The target is Mce-associated membrane protein from Actinomyces, and the sequence shown may be only one domain of it.

Target: MDFVPQGLDTTQTQALQGYLAYDRATWEAYRDLDGDLSAVEASTTGTALENYRKSYREAQESGGREVGTSRVTVNSVEMQSDSEAAVDVCSDQSQIKQVTESGKDVTQPDWRHTHSFLVSVKLTDGAWKVASLEKKGTDIC

Starting binder, a 75-residue minibinder: MTKEEELLEEFREAIARIDANPNDEDYMVSVILFHPSVRDVRPEGVNFTPEQEKELERLKEEIMEKIRAFKKRNQ

Structure prediction before any mutation:
């Protein structure tokens, strides 16, 4: 993670930490593919979790995995209520590689992009979790 | 042709290539991992109908069965 906004209050900071936990957990699980989604389930809910489980199962069955580090720029954290935040992020995934079980790099050239998201983060069961993502564009950030 | 129809056709072409080269695991894996619909969110501007969603799932499962068959042949 390269950049976060200045001047966040306590609640905004907690929502941001929820997003960062989600980002770390989801990339680590894609990297490992060992079936352990406990960290993802602790940081994700709603349609974000439903979609992630589907994508994770497909990745796990193929035997391919993703390695490397995404870089995240957090542009803003806007509270929608006491229990919901909109987090505007740019995810730079241009350094992530897709590899087979044997370790062969099969990454397609046009996969190397930045992705702009508006992320809904909700206080759920005492934890700030990513509930949904809206993709705003590719290579616009 | 719409973006949705082009995407489905890409999967059909991928399956045809797999059928012509049934031991090319690297290609089969790259289609599953790289295809935008297997990420957390849909690519911008793609809005499948329910029928297209069902067809996409069928095509993806067809590729997964070819991967499973390859793995079984190489146990």
């Amino acid at each position: 993670m390269d950049f976060v906004p200045q001047g966040l209050d306590t609640t905004q900071t907690q929502a941001l930490q929820g997003y960062l936990a989600y980002d770390r957990a989801t990339w680590e699980a894609y990297r490992d593919l060992d079936g352990d989604l406990s960290a993802v389930e602790a940081s994700t809910t709603g349609t974000a979790l439903e979609n992630y489980r589907k994508s994770y199962r497909e990745a796990q069955e193929s035997g391919g995995r993703e390695v490397g580090t995404s870089r995240v720029t957090v542009n803003s954290v806007e509270m929608q209520s006491d229990s919901e935040a909109a987090v505007d992020v740019c995810s730079d995934q241009s350094q992530i590689k897709q590899v087979t079980e044997s370790g062969k790099d099969v990454t397609q050239p046009d996969w190397r992009h930045t992705h702009s998201f508006l992320v809904s983060v909700k206080l759920t069961d005492g934890a700030w979790k990513v509930a949904s993502l809206e993709k705003k564009g590719t290579d616009i950030c | 042709m719409t973006k949705e129809e082009e995407l489905l056709e890409e999967f059909r072409e991928a399956i045809a290539r797999i059928d012509a080269n049934p031991n090319d695991e690297d290609y089969m894996v790259s289609v599953i991992l790289f295809h935008p619909s297997v990420r957390d969110v849909r690519p911008e501007g793609v809005n499948f109908t329910p029928e297209q969603e069902k067809e996409l799932e069928r095509l993806k499962e067809e590729i997964m069965e070819k991967i499973r068959a390859f793995k079984k042949r190489n146990q």

All structures and binding outcomes here are computed by a structure prediction model; no assay has measured any of them.

Take S30, on helix 2 of the binder, and change it to aspartate. Does the S30D mutant retain less affinity for the target than the working design?

Result: Yes, it is predicted to retain less. S30 rests against the target's V106, while D30 has no reliably modelled position. A short, charged side chain is probably a poor neighbor for nonpolar valine. The working design keeps S30.

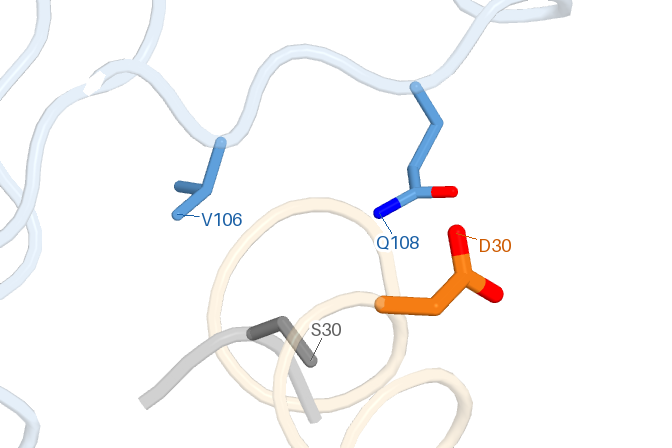
S30D close-up, with the old side chain gray, the new one orange and the target's V106 and Q108 blue. Each close-up shows one of several predicted models, with close polar atoms joined by dashes; the discussion ignores those that don't recur across predictions.

Now give the same position a long, positively charged side chain. Is S30R likely to be harmful to binding?

Result: No, it is likely neutral. R30 still lies against the target's V106, reaches Q108 as well, and makes a hydrogen bond to Q108 through its own backbone. Arginine's length probably lets it keep the valine contact despite its charge. With no predicted gain, S30 stays.

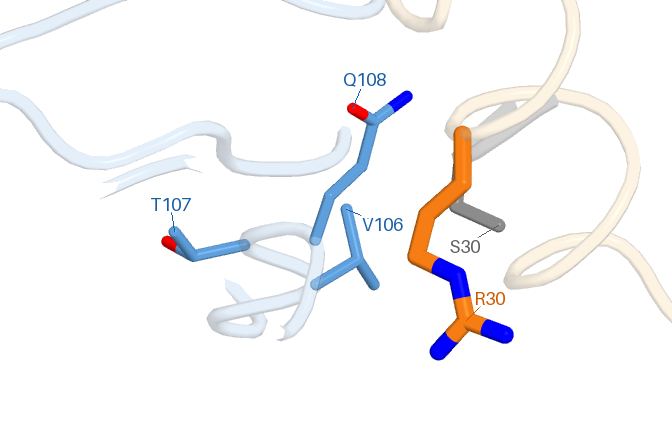
S30R close-up, with the target's V106, T107 and Q108.

Two neighbors on helix 3 change together, R39 and D40. True or false: R39Q/D40E makes the binder a weaker binder of the target.

Result: False; its predicted binding barely shifts. R39 makes only light contacts, and Q39 makes fewer. D40 hydrogen-bonds to the target's Y22 and Y30, whereas E40 sits against N51 and hydrogen-bonds to S55. Glutamate keeps the acidic charge, which may be why the swap is tolerated. Neither substitution is carried forward.

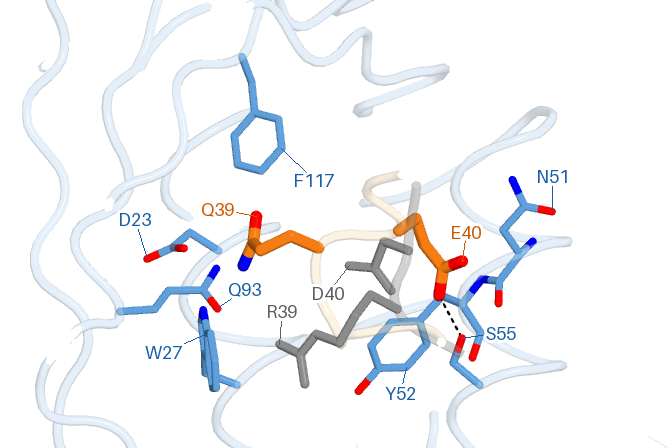
R39Q/D40E close-up, with the target's D23, W27, N51, Y52, S55, Q93 and F117.

Next come F34, in the loop after helix 2, and E61, on helix 4. Does F34Y/E61D make this binder a weaker binder of the target?

Result: No, a stronger one, by prediction. Y34 keeps the contact with the target's W111 but loses Q108. E61 has no lasting contact, while D61 forms a salt bridge with K54, though it also sits near the like-charged E58. The binder shifts, bringing V38 to H115, D40 to N51 and V41 to E134. The new salt bridge may help, but the pair can't be separated. Both substitutions enter the working design.

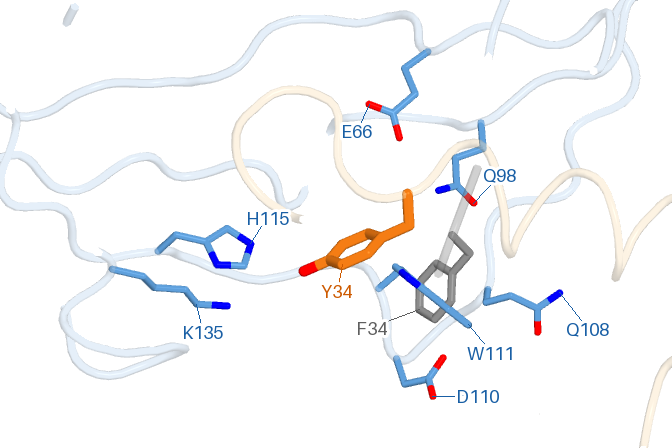
F34Y close-up, with the target's E66, Q98, Q108, D110, W111, H115 and K135.

D26 is on helix 2 and K71 is near the end of helix 4. Does the D26S/K71E mutant retain less affinity than the working design?

Result: Yes, far less, by prediction. D26 touches the target's K104 and V106 and forms a salt bridge with K104. K71 lies against S62 and hydrogen-bonds to the backbone of E61 and S62. Neither replacement is placed reliably. Serine can't supply the charge that pairs with K104, a likely part of the loss, but K71E may contribute too. Both originals stay.

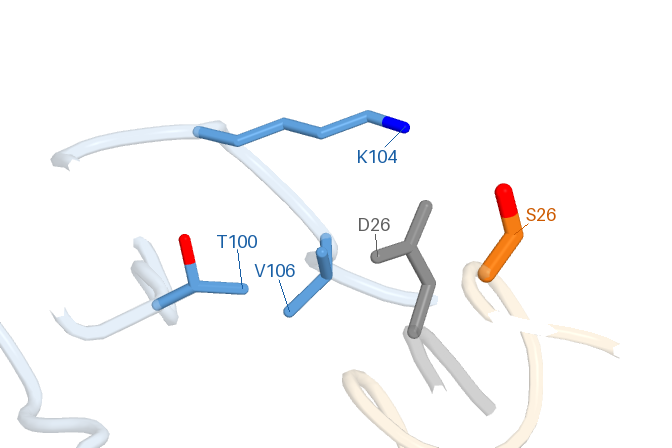
D26S close-up, the mutant laid onto the earlier design's pose, with the target's T100, K104 and V106.

Two binder tyrosines are replaced, Y27 on helix 2 and Y34 in the loop after it. Is Y27K/Y34P likely to be harmful to binding?

Result: Yes, likely very harmful. Y27 only grazes the target's Q108, but Y34 lies against W111. Neither new residue has a trustworthy position. Proline lacks the aromatic ring that met W111, which may matter, though the two substitutions are not tested apart. Both tyrosines stay.

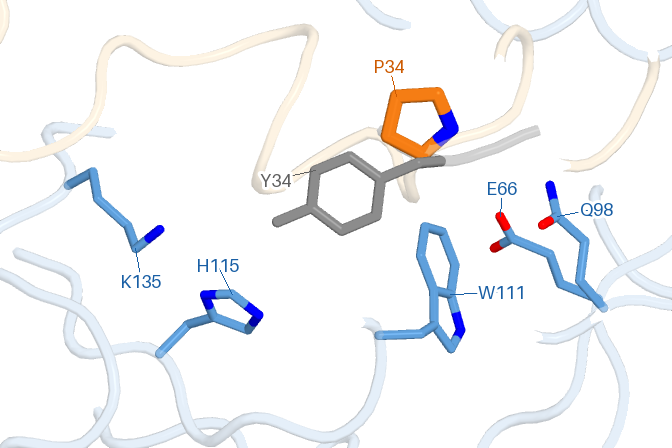
Y34P close-up, with the target's E66, Q98, W111, H115 and K135.

E44 sits in the loop between helices 3 and 4. True or false: E44F makes the binder a weaker binder of the target.

Result: True, it is predicted to become weaker. E44 is close to the like-charged E134 of the target, yet its backbone pairs with that of K135. F44 loses this pairing and only brushes L133. In the shifted pose, R39 trades its salt bridge with E58 for one with E66 and K60 takes up E58, but P36 leaves Y30 and V38 leaves H115. The lost backbone pairing is a plausible cause. E44 stays.

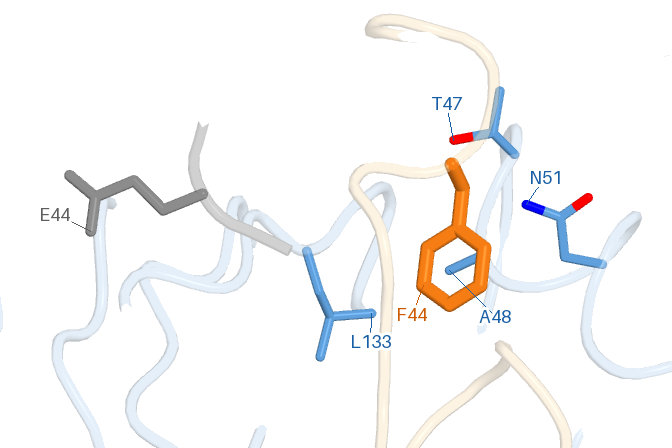
E44F close-up, the old binder laid onto the new pose, with the target's T47, A48, N51 and L133.

On helix 4, two charged residues become uncharged. Does E57A/R68Q make this binder a weaker binder of the target?

Result: Yes, much weaker, by prediction. E57 forms a salt bridge with the target's K54, and R68 forms one with E61. Neither alanine nor glutamine can replace those charges, which probably explains much of the drop, though not how it divides between them. The mutant's own contacts can't be read reliably. E57 and R68 stay.

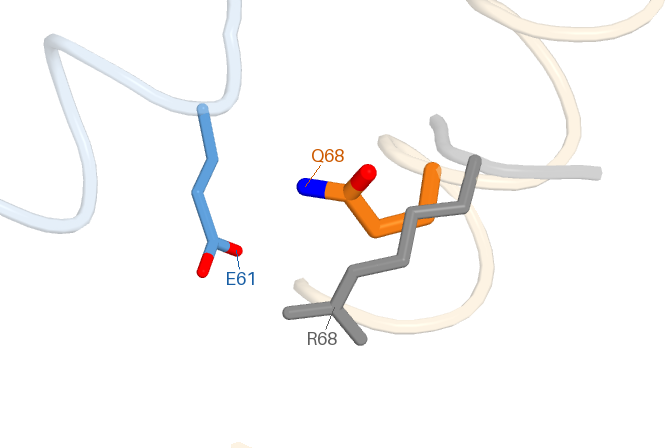
R68Q close-up, the mutant laid onto the earlier design's pose, with the target's E61.

S37 is near the start of helix 3. Does the S37T mutant retain less affinity than the working design?

Result: No, it is predicted to retain the same. S37 only grazes the target's Y22, while T37 hydrogen-bonds to S55. The binder also shifts: S30 gains a backbone hydrogen bond to Q108 and Y34 moves onto Q108, but Y34 leaves W111, L33 leaves R65 and V38 leaves H115. Gains and losses may simply offset. S37 stays.

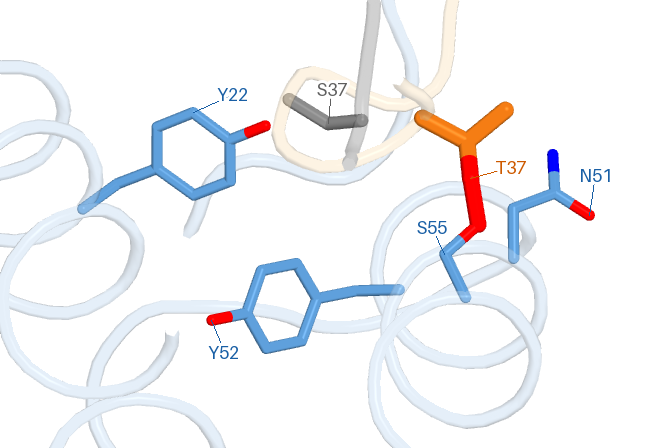
S37T close-up, with the target's Y22, N51, Y52 and S55.

The same serine now becomes acidic, while K60 on helix 4 becomes leucine. Is S37D/K60L likely to be harmful to binding?

Result: Yes, likely very harmful. Yet S37 only grazes the target's Y22, and K60 only grazes K54 and E58. Neither new side chain is placed with confidence. Such light contacts don't explain so large a drop, and the pair leaves the cause open. Both originals stay.

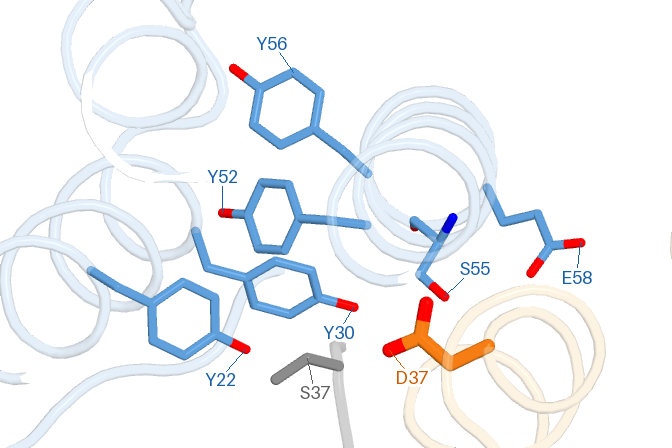
S37D close-up, the mutant laid onto the earlier design's pose, with the target's Y22, Y30, Y52, S55, Y56 and E58.

Two loop residues change, Y34 before helix 3 and V41 after it. True or false: Y34F/V41E makes the binder a weaker binder of the target.

Result: True, it is predicted to become far weaker. Y34 sits against the target's W111; V41 sits among F117, L133, E134 and K135. The mutant has no dependable pose. An acid at 41 would meet nonpolar side chains and the like-charged E134, a likely problem, but the effect of Y34F isn't isolated. Y34 and V41 stay.

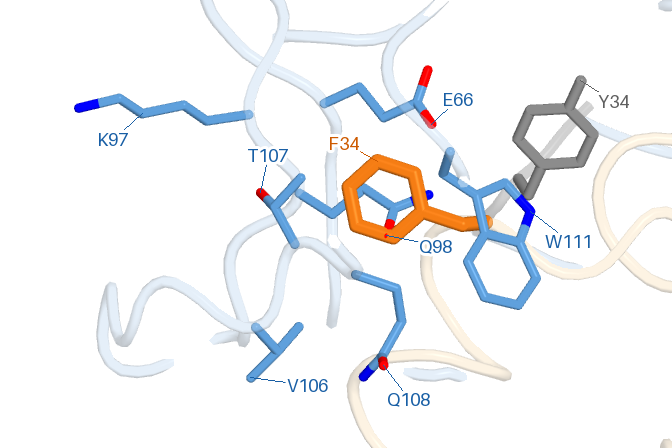
Y34F close-up, the mutant laid onto the earlier design's pose, with the target's E66, K97, Q98, V106, T107, Q108 and W111.

D26 on helix 2 becomes glutamine, and V41 becomes a large aromatic. Does D26Q/V41F make this binder a weaker binder of the target?

Result: Yes, weaker, by prediction. Q26 keeps V106 and hydrogen-bonds to the backbone of the target's D105, but the K104 salt bridge is gone. F41 keeps F117 and K135 while losing L133 and E134. The pose shifts too, and V38 leaves H115. The missing charge at 26 may contribute, but the pair hides each share. Neither substitution is kept.

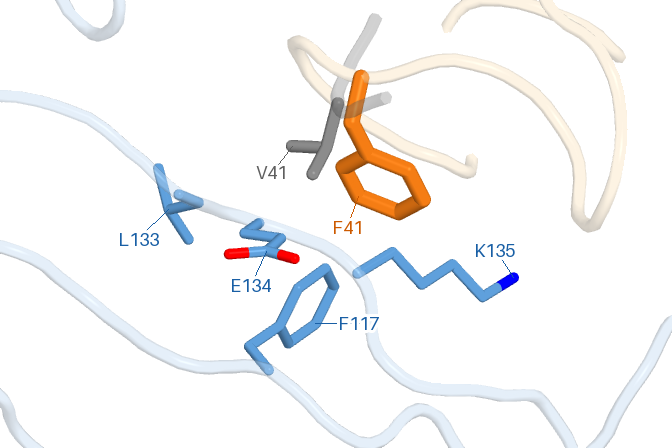
V41F close-up, with the target's F117, L133, E134 and K135.

S30 on helix 2 and I67 on helix 4 both become aromatic. Does the S30Y/I67F mutant retain less affinity than the working design?

Result: No, it is predicted to hold more. S30 touches and hydrogen-bonds to the target's Q108; Y30 instead covers Q98, Q108 and W111. F67 sits firmly against S62, which I67 only grazed. V29 gains T100 and I32 gains S62, while K71 loses its hydrogen bond to the E61 backbone. Larger aromatic surfaces probably help, though the two aren't separated. Both enter the working design.

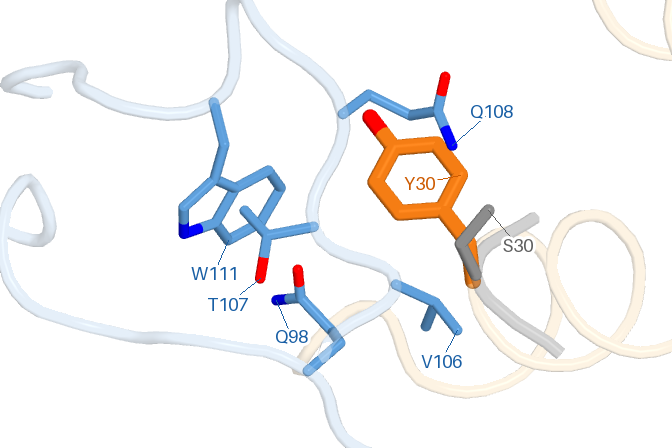
S30Y close-up, with the target's Q98, V106, T107, Q108 and W111.

P43 is in the loop before helix 4, and M64 is on that helix. Is P43G/M64R likely to be harmful to binding?

Result: Yes, likely very harmful. P43 only skims the target's K135, while M64 lies against E58 and E61. Neither replacement is placed reliably. Charge alone should favor arginine beside two glutamates, so the contacts don't explain this result. P43 and M64 stay.

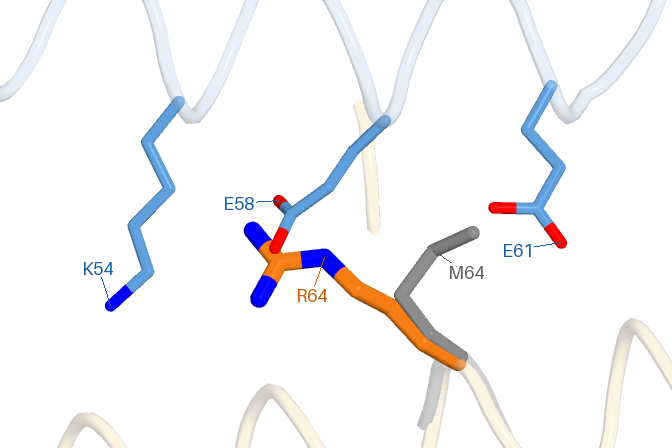
M64R close-up, the mutant laid onto the earlier design's pose, with the target's K54, E58 and E61.

D40 on helix 3 loses its charge, and M64 becomes aromatic. True or false: D40Q/M64Y makes the binder a weaker binder of the target.

Result: True, far weaker, by prediction. D40 hydrogen-bonds to the target's S55, and M64 touches E58 and E61; neither new residue has a clear position. Loss of the acid at 40 may matter, since D40E, which kept it, was tolerated alongside R39Q. M64Y could equally be involved. Both originals stay.

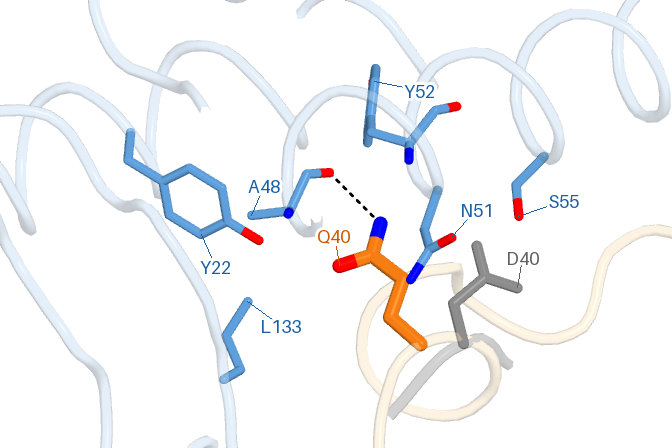
D40Q close-up, with the target's Y22, A48, N51, Y52, S55 and L133.

Now D26Q is tried alone. Does it make this binder a weaker binder of the target?

Result: Yes, weaker, by prediction. Q26 still touches the target's K104 and V106, but the salt bridge with K104 is lost. With those contacts otherwise retained, the missing negative charge is the likely reason. D26 stays.

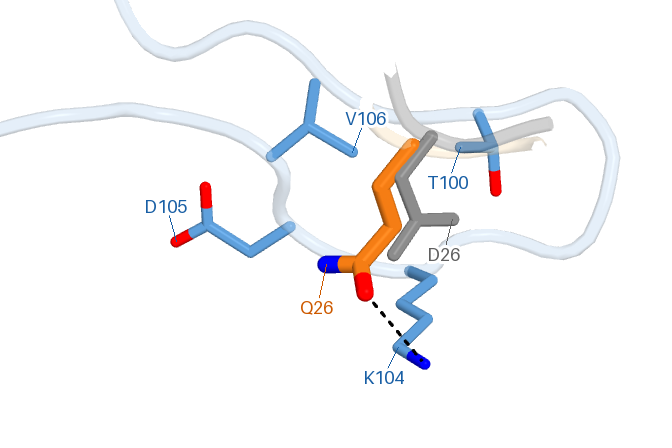
D26Q close-up, with the target's T100, K104, D105 and V106.

D26Q returns, joined by H35Y in the loop before helix 3. Does the D26Q/H35Y mutant retain less affinity than the working design?

Result: Yes, it is predicted to retain less. Q26 again lacks the salt bridge with K104. H35 sits against the target's W27 and Y30, but Y35 finds no lasting partner; the binder's Y30 also leaves Q98, and L33 leaves R65. D26Q alone was already predicted to be harmful, so H35Y's share is uncertain. Neither is kept.

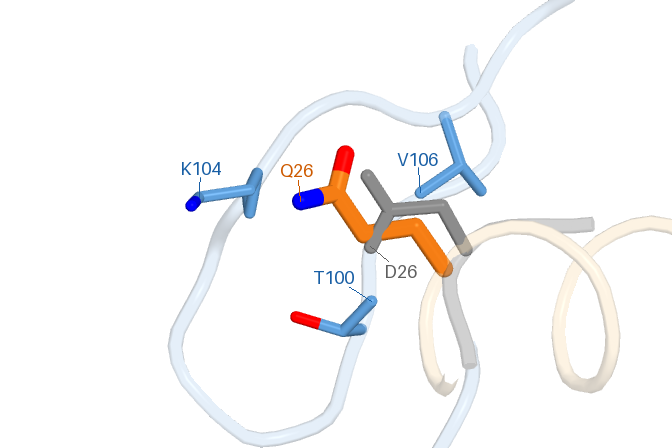
D26Q close-up from the D26Q/H35Y mutant, with the target's T100, K104 and V106.

Back to S37 on helix 3, this time with a longer, uncharged polar side chain. Is S37Q likely to be harmful to binding?

Result: No, it is likely beneficial. S37 only grazes the target's Q93 and F117. Q37 lies against Y22 and W27 and hydrogen-bonds to D23 and T26. H35 also gains E66, and E44 gains K136. Glutamine's extra length and polarity probably suit this site. S37Q enters the working design.

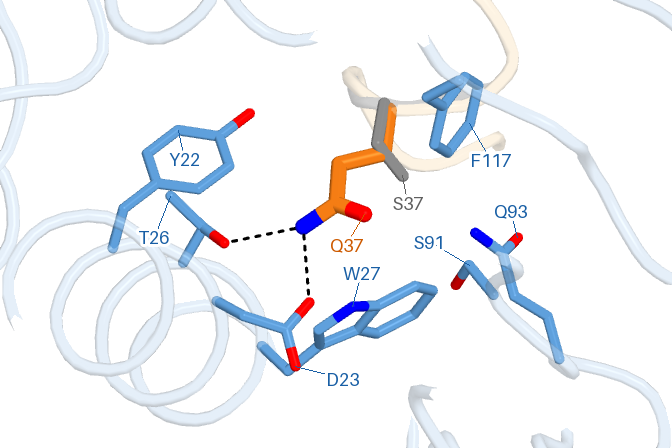
S37Q close-up, with the target's Y22, D23, T26, W27, S91, Q93 and F117.

D40 becomes asparagine, close in size but uncharged. True or false: D40N makes the binder a weaker binder of the target.

Result: True, far weaker, by prediction. N40 still touches the target's N51 but loses the hydrogen bond to S55. Q37 gains one to Q93, while H35 leaves T26, W27 and Y30. Since the size hardly changes, the lost negative charge is the likely cause. D40 stays.

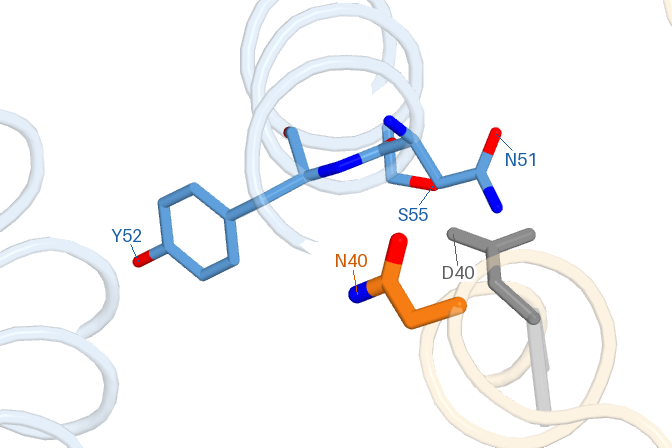
D40N close-up, with the target's N51, Y52 and S55.

The overall best is therefore the S37Q mutant, which also carries F34Y/E61D and S30Y/I67F. It is predicted to bind far better than the starting design.

Final design: MTKEEELLEEFREAIARIDANPNDEDYMVYVILYHPQVRDVRPEGVNFTPEQEKELERLKDEIMEKFRAFKKRNQ

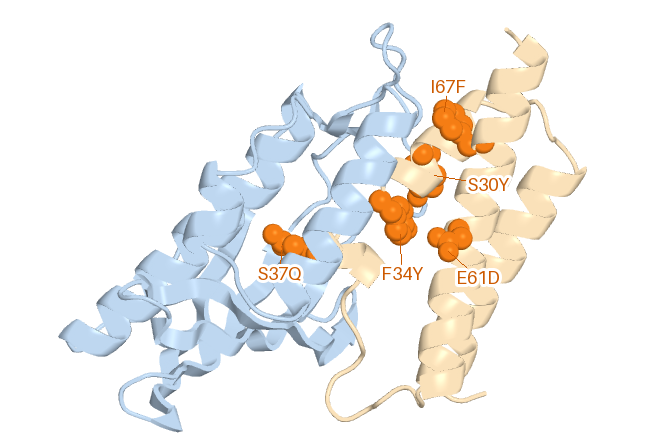
The whole final complex, with the target pale blue, the binder pale orange and the side chains that differ from the start shown as orange spheres.

What does this target want from a binder? On helix 2, the predictions favor an acid at 26 to pair with the target's K104, and a broad aromatic at 30 over Q98, Q108 and W111, though tyrosine there was tested only with I67F. Aspartate at 30 is best avoided. Around helix 3, they favor tyrosine at 34 against W111, histidine at 35 near W27 and Y30, glutamine at 37 reaching D23 and T26, and an acid at 40 near N51 and S55. Neutral replacements at 40 fare badly, though only asparagine was tried alone. Valine at 41 suits the patch around F117 and L133; glutamate and phenylalanine there both appeared in losing pairs. E44 is worth keeping for its backbone pairing with K135.

Helix 4 appears to work largely through charge: acids at 57 and 61 face K54, and R68 faces E61. M64 and F67 add contacts beside them. The evidence on helix 4 comes entirely from paired substitutions, so its individual lessons remain tentative.